# Side-chain changes in an antibody Fv against a small metal-binding protein

The surface that this antibody Fv covers on its target, a small metal-binding protein, centres on a helix rich in charged side chains. Beside it lie a hydrophobic patch of leucine, isoleucine and methionine, and a strand bearing a phenylalanine.

Target sequence: MKRFDSGTLIPGSTWHAQAETEAEVVRRAVENMKNLNGETEVRPDMIERIKERIFDVDDGAKTRH

Starting Fv: VH: EVQLVQSGAEVKKPGSSVKVSCKASGGIFSSGDISWVRQAPGQGLEWMGGIIPFFGTANYAQKFQGRVTITADESTSTAYMELSSLRSEDTAVYYCARKDYDDDSGRFEGPSWGQGTLVTVSS VL: NFMLTQPHSVSESPGKTVTISCTRSSGRINSRPVYWYQQRPGSAPTTVIYRGTERPSGVPDRFSGSIDSSSNSASLTISGLKTEDEADYYCQSASNYENIQVFGGGTKLTVL

Structure prediction before any mutation:
């Protein structure tokens, strides 16, 4: 499992994305950012900031919300 | 090419504050992942905090929470680190480091490091 | 959070190969990117490896980075050692949930 916590990018933000692959985590994170910001696109440079913050979850039961 | 140029060395008294600047050129400033890192004489590297200018809110190491303020000014492509209530133990070289996105090559390389700013705290 | 442990010093002769380890005390080494920095005396650090295995432009290919999940460590390997490689080397990674950056304690490389 792979996970992105938005607070690692946007201090104070509390949503997350979790999936089996980095690609799916990125897709979900980008959709959340678009919805929250009212944007139609997320720039490639910002997508790389998301990717840098993705971590492997050893056990889903240990994942914080 | 991405370059980071920091403000000059400072001599400060205990109890005062210092504000170090880090001017970036090249790359995309708003999405730059900018860290402040210090190094006391003869010691290793210590992360203080970081900021992505687009979001404007900094993240801090617990040790410095409450004494450090990190900001960014997009209009001048400059990041700042202000450390308050200075003590002699804060004598160090302060570095900024920036993870960039090179729009021309599409590559992420780095971070690039500033030249460092010596801050000396003495009575 | 966690610690990154590096050997305090390593030494080797010119032309040989050295490996500097960076062991993560809690959480998985492969869960977040690992960076390696070279710092020559009196100079700012420079990045020699980013994202665990990538070399910036201008860094010789005799520098390589690797990740070992079984020992929960990252490694910097420098082959064909030159006297100019004599420097301090630091690894860096981040906490998973808080994005707190952590440096290893540093390794002094001596080229004899």
């Amino acid at each position: 499992m792979k996970r992105f916590d938005s607070g690692t990018l946007i201090p104070g933000s509390t949503w997350h994305a979790q999936a089996e692959t980095e690609a799916e985590v990125v897709r979900r994170a980008v959709e959340n950012m678009k919805n929250l910001n009212g944007e139609t696109e997320v720039r490639p440079d910002m997508i790389e900031r998301i990717k840098e913050r993705i971590f492997d979850v050893d056990d889903g039961a240990k994942t914080r919300h | 090419e991405v370059q980071l140029v920091q403000s000059g060395a400072e001599v400060k008294k205990p109890g005062s504050s210092v504000k170090v600047s880090c001017k970036a050129s090249g790359g995309i400033f708003s999405s730059g992942d900018i860290s402040w890192v210090r190094q006391a004489p003869g010691q290793g590297l210590e992360w203080m905090g970081g900021i992505i200018p687009f979001f404007g809110t900094a993240n801090y190491a617990q040790k410095f929470q409450g004494r450090v303020t990190i900001t960014a000014d997009e209009s001048t492509s400059t990041a700042y680190m202000e450390l308050s209530s200075l003590r002699s133990e804060d004598t160090a070289v302060y570095y900024c480091a920036r993870k960039d996105y090179d729009d021309d090559s599409g590559r992420f390389e780095g971070p690039s490091w500033g030249q460092g700013t010596l801050v000396t705290v003495s009575s | 959070n966690f610690m990154l442990t590096q050997p305090h010093s390593v030494s080797e002769s010119p032309g040989k190969t050295v490996t500097i380890s960076c062991t993560r005390s809690s959480g998985r080494i492969n869960s977040r990117p690992v960076y390696w920095y070279q710092q020559r005396p009196g100079s700012a650090p420079t990045t020699v490896i980013y994202r665990g295995t990538e070399r910036p432009s201008g860094v010789p290919d005799r520098f390589s980075g690797s990740i070992d999940s079984s020992s929960n460590s990252a490694s910097l390997t420098i082959s064909g050692l030159k006297t100019e490689d004599e420097a301090d080397y630091y690894c860096q990674s981040a906490s998973n949930y808080e994005n707190i950056q952590v440096f290893g304690g540093g390794t002094k490389l001596t080229v004899l």

All structures and binding outcomes here are computed predictions, with no affinity measurement behind them. Binder residues carry the prefix H: (heavy chain) or L: (light chain), target residues have no prefix, and numbering is sequential along each chain. Each mutant is made from and compared with the parent, the best design up to that point.

1. H:D100T/L:R32S greatly reduces predicted binding, and the parent is kept. In the parent, L:R32 of CDR-L1 hydrogen-bonds to the backbone of E52 and lies against R53, while H:D100 of CDR-H3 only grazes R49. Serine is probably too short to replace the arginine's contacts. However, the mutant cannot be placed reliably on the target, and either change could be responsible.

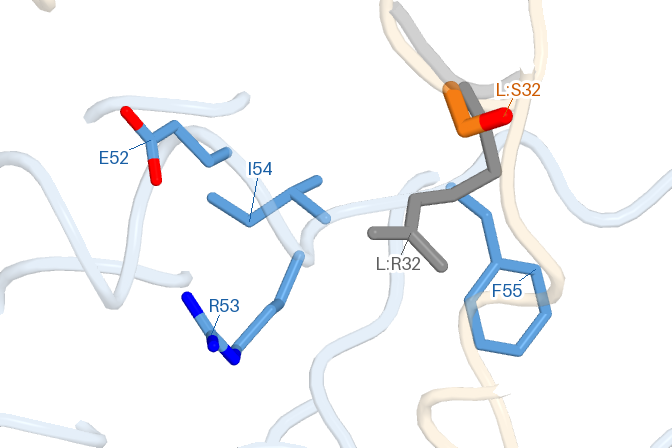
L:R32S, overlaid on the parent's pose near E52, R53, I54 and F55, with the old side chain in gray, the new one in orange and target residues in blue. Dashes in these pictures mark polar contacts in a single prediction; some don't hold up in repeat predictions, and the text doesn't count them.

2. H:F55N/L:N30D ranks lower and is set aside. H:F55, in CDR-H2, rests on the hydrophobic patch of L9, I10 and M46, where a small polar asparagine should be a poor substitute. L:N30 of CDR-L1 lies at the fringe near D56, which might repel an aspartate. Both explanations are inferred from the parent, since the mutant's binding geometry is uncertain.

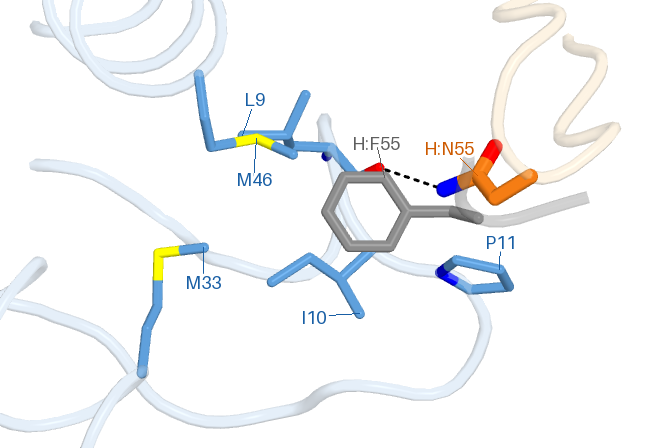
H:F55N beside target residues L9, I10, P11, M33 and M46.

3. With H:I28H/L:E98Q, predicted binding is essentially unchanged, so the parent stays. In CDR-H1, the isoleucine's packing against D45 gives way to a histidine hydrogen bond with R43, and H:I52 loses contact with R49. Position L:98 in CDR-L3 only brushes T8 with either side chain. The gains and losses may simply balance.

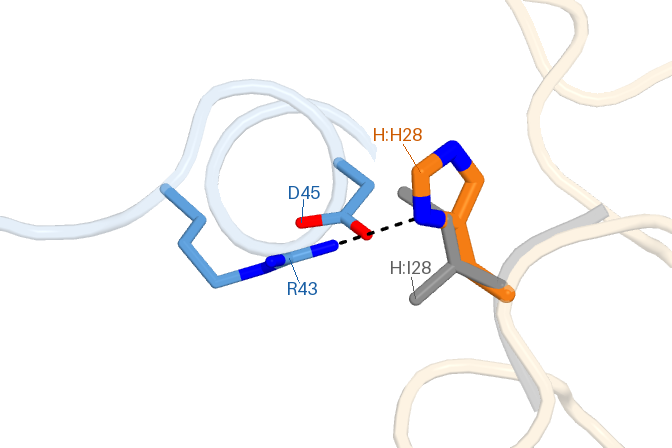
H:I28H with target residues R43 and D45.

4. H:I52V/H:D103P improves predicted binding and becomes the parent. Valine in CDR-H2 packs against R49 as isoleucine does, and H:103 in CDR-H3 has no lasting target contact before or after. Elsewhere, H:K99 gains a salt bridge with E52, and L:S31 a hydrogen bond to the D56 backbone. H:D33 sheds a like-charge approach to E52 but also its salt bridge with R53, and H:S31 loses its hydrogen bond to D45. Proline may stiffen CDR-H3 in a useful shape, although the two changes cannot be separated.

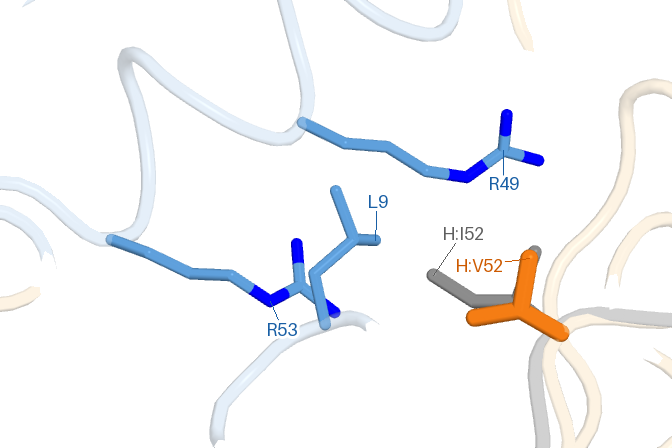
H:I52V with target residues L9, R49 and R53.

5. The predicted effect of H:F54Y/L:E98T is positive, and both changes are carried forward. Tyrosine keeps the phenylalanine's packing against R43 and M46, while L:98 remains in marginal contact with T8. The other contacts do not explain the gain: L:S31 loses its bond to D56, and L:R32 comes close to the like charge of R53. A hydroxyl may suit the polar rim of the hydrophobic patch, or removing the glutamate's charge may help, although L:E98Q brings no net gain in mutant 3.

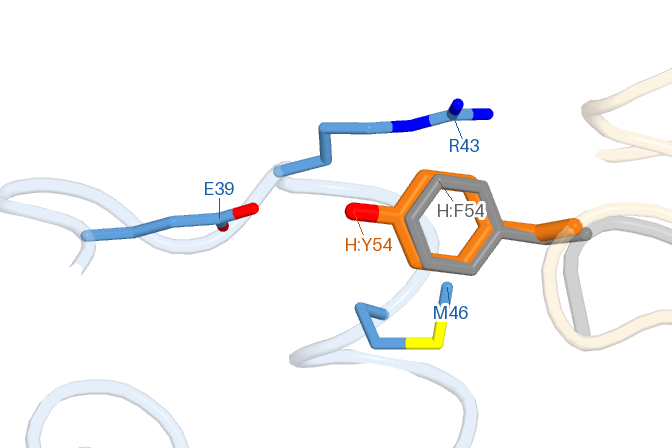
H:F54Y near target residues E39, R43 and M46.

6. H:S30Y/H:D33Y is strongly disfavored by the calculation and is dropped. These CDR-H1 positions have different roles in the parent: H:S30 skims R43, D45 and R49, whereas H:D33 packs against R49 and forms a salt bridge with it. Tyrosine at H:33 removes that charge pairing and adds a bulky ring next to the helix. The mutant has no dependable pose from which to read new contacts.

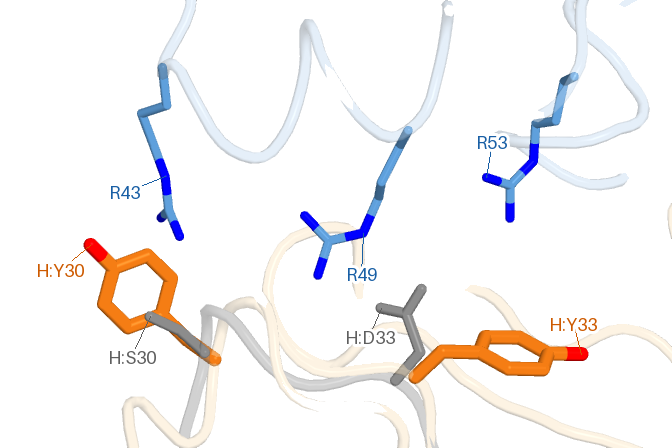
H:S30Y/H:D33Y, overlaid on the parent's pose, with target residues R43, R49 and R53.

7. H:S30Y alone ranks about level with the parent, which is retained. The tyrosine only grazes R43 and R49, so this edge position appears to have room for a ring. The comparison with mutant 6 points to H:D33Y, alone or in combination with H:S30Y, as the source of that large loss. Testing one member of a pair helps to distinguish a tolerant position from a sensitive one.

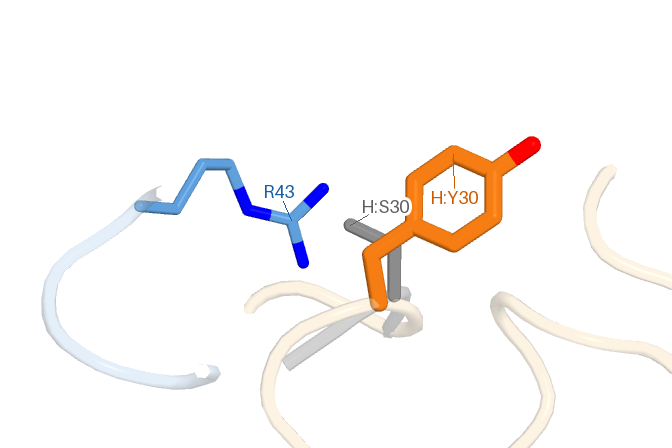
H:S30Y beside target residue R43.

8. For H:F55T/L:N96W, predicted affinity is much lower, and neither change is kept. Threonine still touches L9 and M46 and adds a hydrogen bond to the L9 backbone, but it no longer reaches I10. Tryptophan in CDR-L3 lies against target F55, as the asparagine does, while a salt bridge from H:R107 to E48 disappears. Together with mutant 2, this suggests that the patch needs a large ring at H:55, though the bulky tryptophan may share the blame.

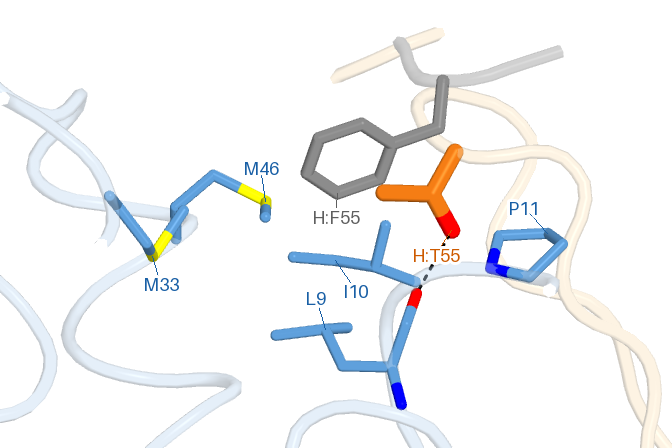
H:F55T with target residues L9, I10, P11, M33 and M46.

9. H:Y54Q/H:F55Y has a roughly neutral predicted effect, and the parent stands. Glutamine hydrogen-bonds to R43 and keeps contact with M46. Tyrosine at H:55 covers L9, I10 and M46 and extends to M33, while H:S31 regains its hydrogen bond to D45. Unlike asparagine and threonine, tyrosine preserves the ring at H:55, which probably explains why it is tolerated. The neighboring position seems able to trade aromatic packing for a polar bond.

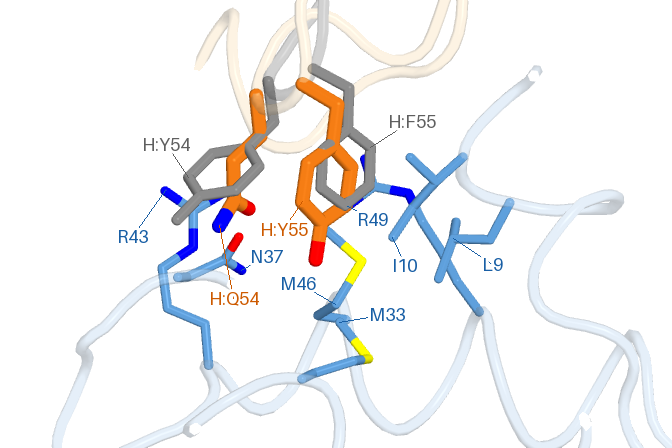
H:Y54Q/H:F55Y among target residues L9, I10, M33, N37, R43, M46 and R49.

10. H:V52Y/L:N99T reduces predicted binding and is not carried forward. The valine's packing against R49 is replaced by glancing tyrosine contacts with T8, L9, R49 and R53. In CDR-L3, threonine loses the asparagine's hydrogen bond to the T8 backbone, but makes a main-chain bond with G7 and packs against T8, L9 and P11. Along the helix, H:D33 loses its packing against R49, H:R107 its salt bridge with E48, and L:R32 its bond to E52. One or both changes may shift the Fv toward the region around L9 at the helix's expense.

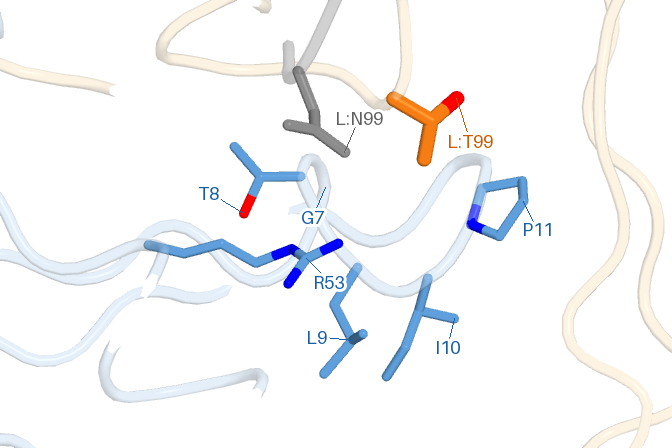
L:N99T with target residues G7, T8, L9, I10, P11 and R53.

11. L:R32D ranks far lower, leaving the parent in place. Reversing the charge might seem attractive, because the arginine sits close to the positive R53. Yet aspartate makes no stable target contact, giving up both the packing against R53 and the hydrogen bond to the E52 backbone. The salt bridges from H:K99 to E52 and from H:R107 to E48 vanish too. The arginine's reach and hydrogen-bond donors appear to outweigh any repulsion, which also fits the serine in mutant 1.

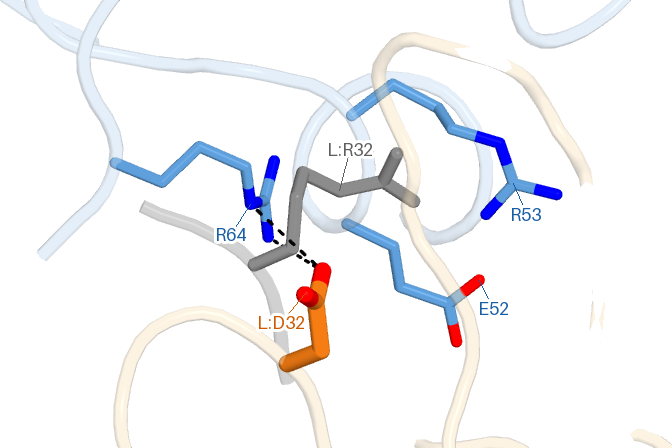
L:R32D with target residues E52, R53 and R64.

12. The predicted effect of H:K99H/L:N96H is strongly negative, and the mutant is discarded. Lysine in CDR-H3 forms a salt bridge with E52, whereas histidine, shorter and mostly uncharged, has no persistent contact with the target. At L:96, histidine keeps the packing against target F55. The lost salt bridge is the more obvious cause, but both mutants that alter L:N96 fare badly, so a cost there cannot be excluded.

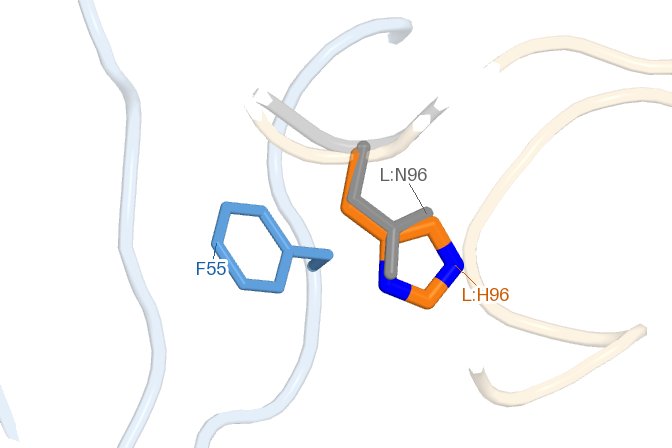
L:N96H beside target residue F55.

13. H:N59S/H:R107K is disfavored by the calculation, so the parent remains. Serine in CDR-H2 packs against P11, which the asparagine only brushes. Lysine in CDR-H3 keeps the positive charge but loses the salt bridge with E48, perhaps because it lacks arginine's broad guanidinium group. H:D33 also loses its packing against R49, and L:R32 its bond to E52. The decline may reflect this wider loosening along the helix and cannot be assigned to either change.

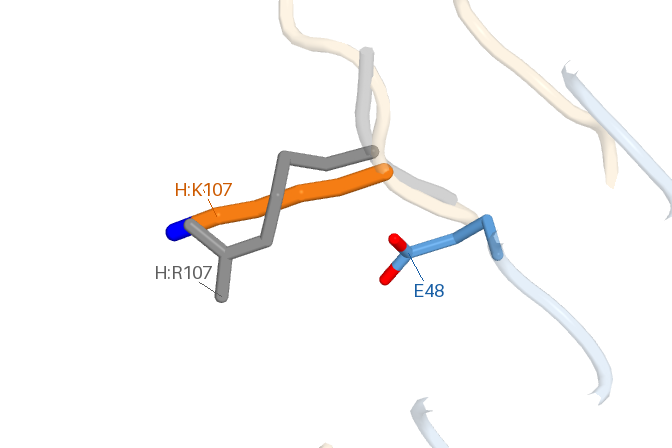
H:R107K beside target residue E48.

14. With H:F108L, predicted affinity is higher, and this mutant becomes the parent. Phenylalanine in CDR-H3 lies across D45, E48, R49 and E52, and leucine keeps all of these but D45. H:S31 now packs against D45 and hydrogen-bonds to it, so the smaller side chain may let CDR-H1 settle onto the helix. The gain comes despite H:D33 nearing the like charge of E52 and H:V52 leaving R49. The H:R107 salt bridge with E48 is also lost, suggesting that it is dispensable here.

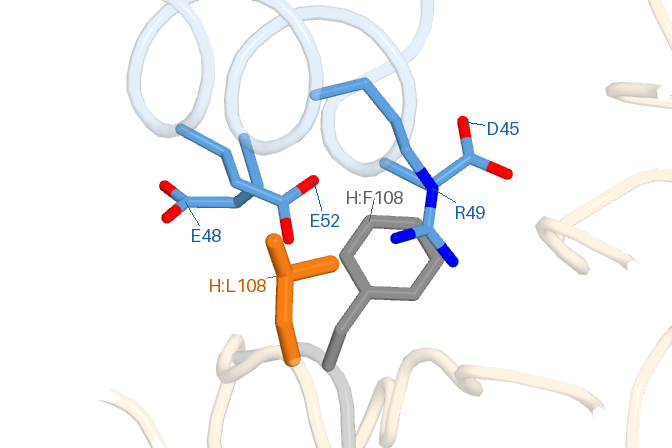
H:F108L with target residues D45, E48, R49 and E52.

15. H:L108Y ranks lower, and leucine is retained. Tyrosine restores the contact with D45 and adds a hydrogen bond to R49, but H:S31 loses its hydrogen bonds to R43 and D45. With either aromatic residue at H:108, the ring touches D45 and this parent's H:S31 bond to it is absent. The two positions may compete for the same part of the helix, so that extra contacts at one cost more at the other.

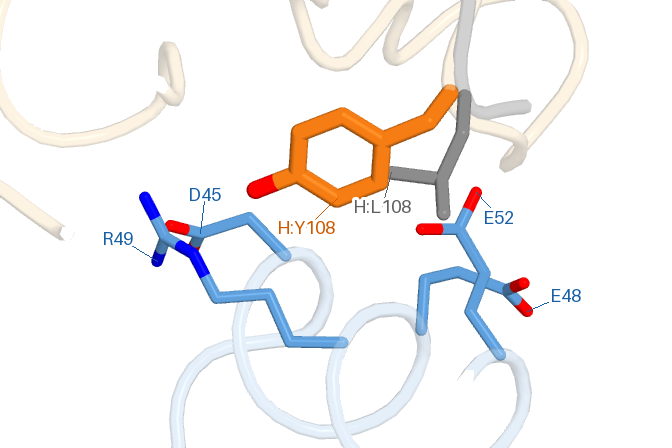
H:L108Y with target residues D45, E48, R49 and E52.

The best design overall is mutant 14, which carries H:I52V/H:F54Y/H:D103P/H:F108L/L:E98T. Its predicted binding is greatly improved over the start, and its interface is modelled with confidence.

Final Fv: VH: EVQLVQSGAEVKKPGSSVKVSCKASGGIFSSGDISWVRQAPGQGLEWMGGIVPYFGTANYAQKFQGRVTITADESTSTAYMELSSLRSEDTAVYYCARKDYDPDSGRLEGPSWGQGTLVTVSS VL: NFMLTQPHSVSESPGKTVTISCTRSSGRINSRPVYWYQQRPGSAPTTVIYRGTERPSGVPDRFSGSIDSSSNSASLTISGLKTEDEADYYCQSASNYTNIQVFGGGTKLTVL

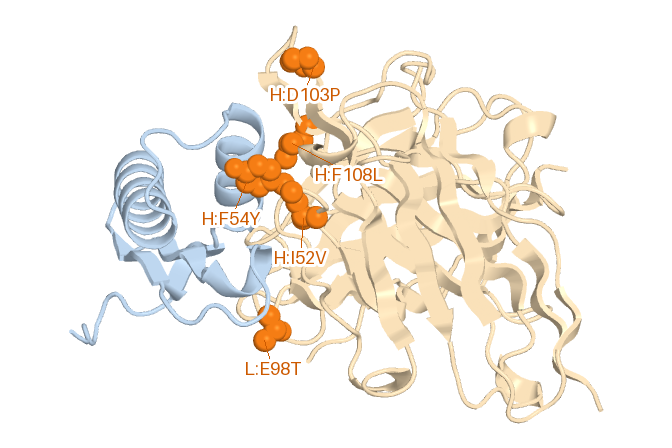
The whole final complex, with the target in pale blue, the binder in pale orange and the side chains that differ from the start as orange spheres.

Along the target's charged helix, the predictions favor long, positive side chains directed at E52: lysine at H:99 for its carboxylate and arginine at L:32 for its backbone. They favor a small acidic residue at H:33, near R49 and R53, and leucine over an aromatic ring at H:108, with H:S31 free to bond to R43 and D45. H:Y101 covers P44, D45 and E48, and L:Y97 lies against R3 and target F55, although neither is varied here.

Over the hydrophobic patch of L9, I10, M33 and M46, the predictions favor an aromatic residue at H:55, accompanied by a compact aliphatic one at H:52 and a side chain at H:54 that engages both R43 and M46. Proline at H:103 and threonine at L:98 belong to favored pairs, while the edge positions H:28 and H:30 appear tolerant. The clearest things to avoid are an aspartate at L:32 and a ring at H:108. Paired changes also argue, less directly, against small polar residues at H:55, bulky rings at H:33 or H:52, and replacing H:K99, H:R107 or L:N96.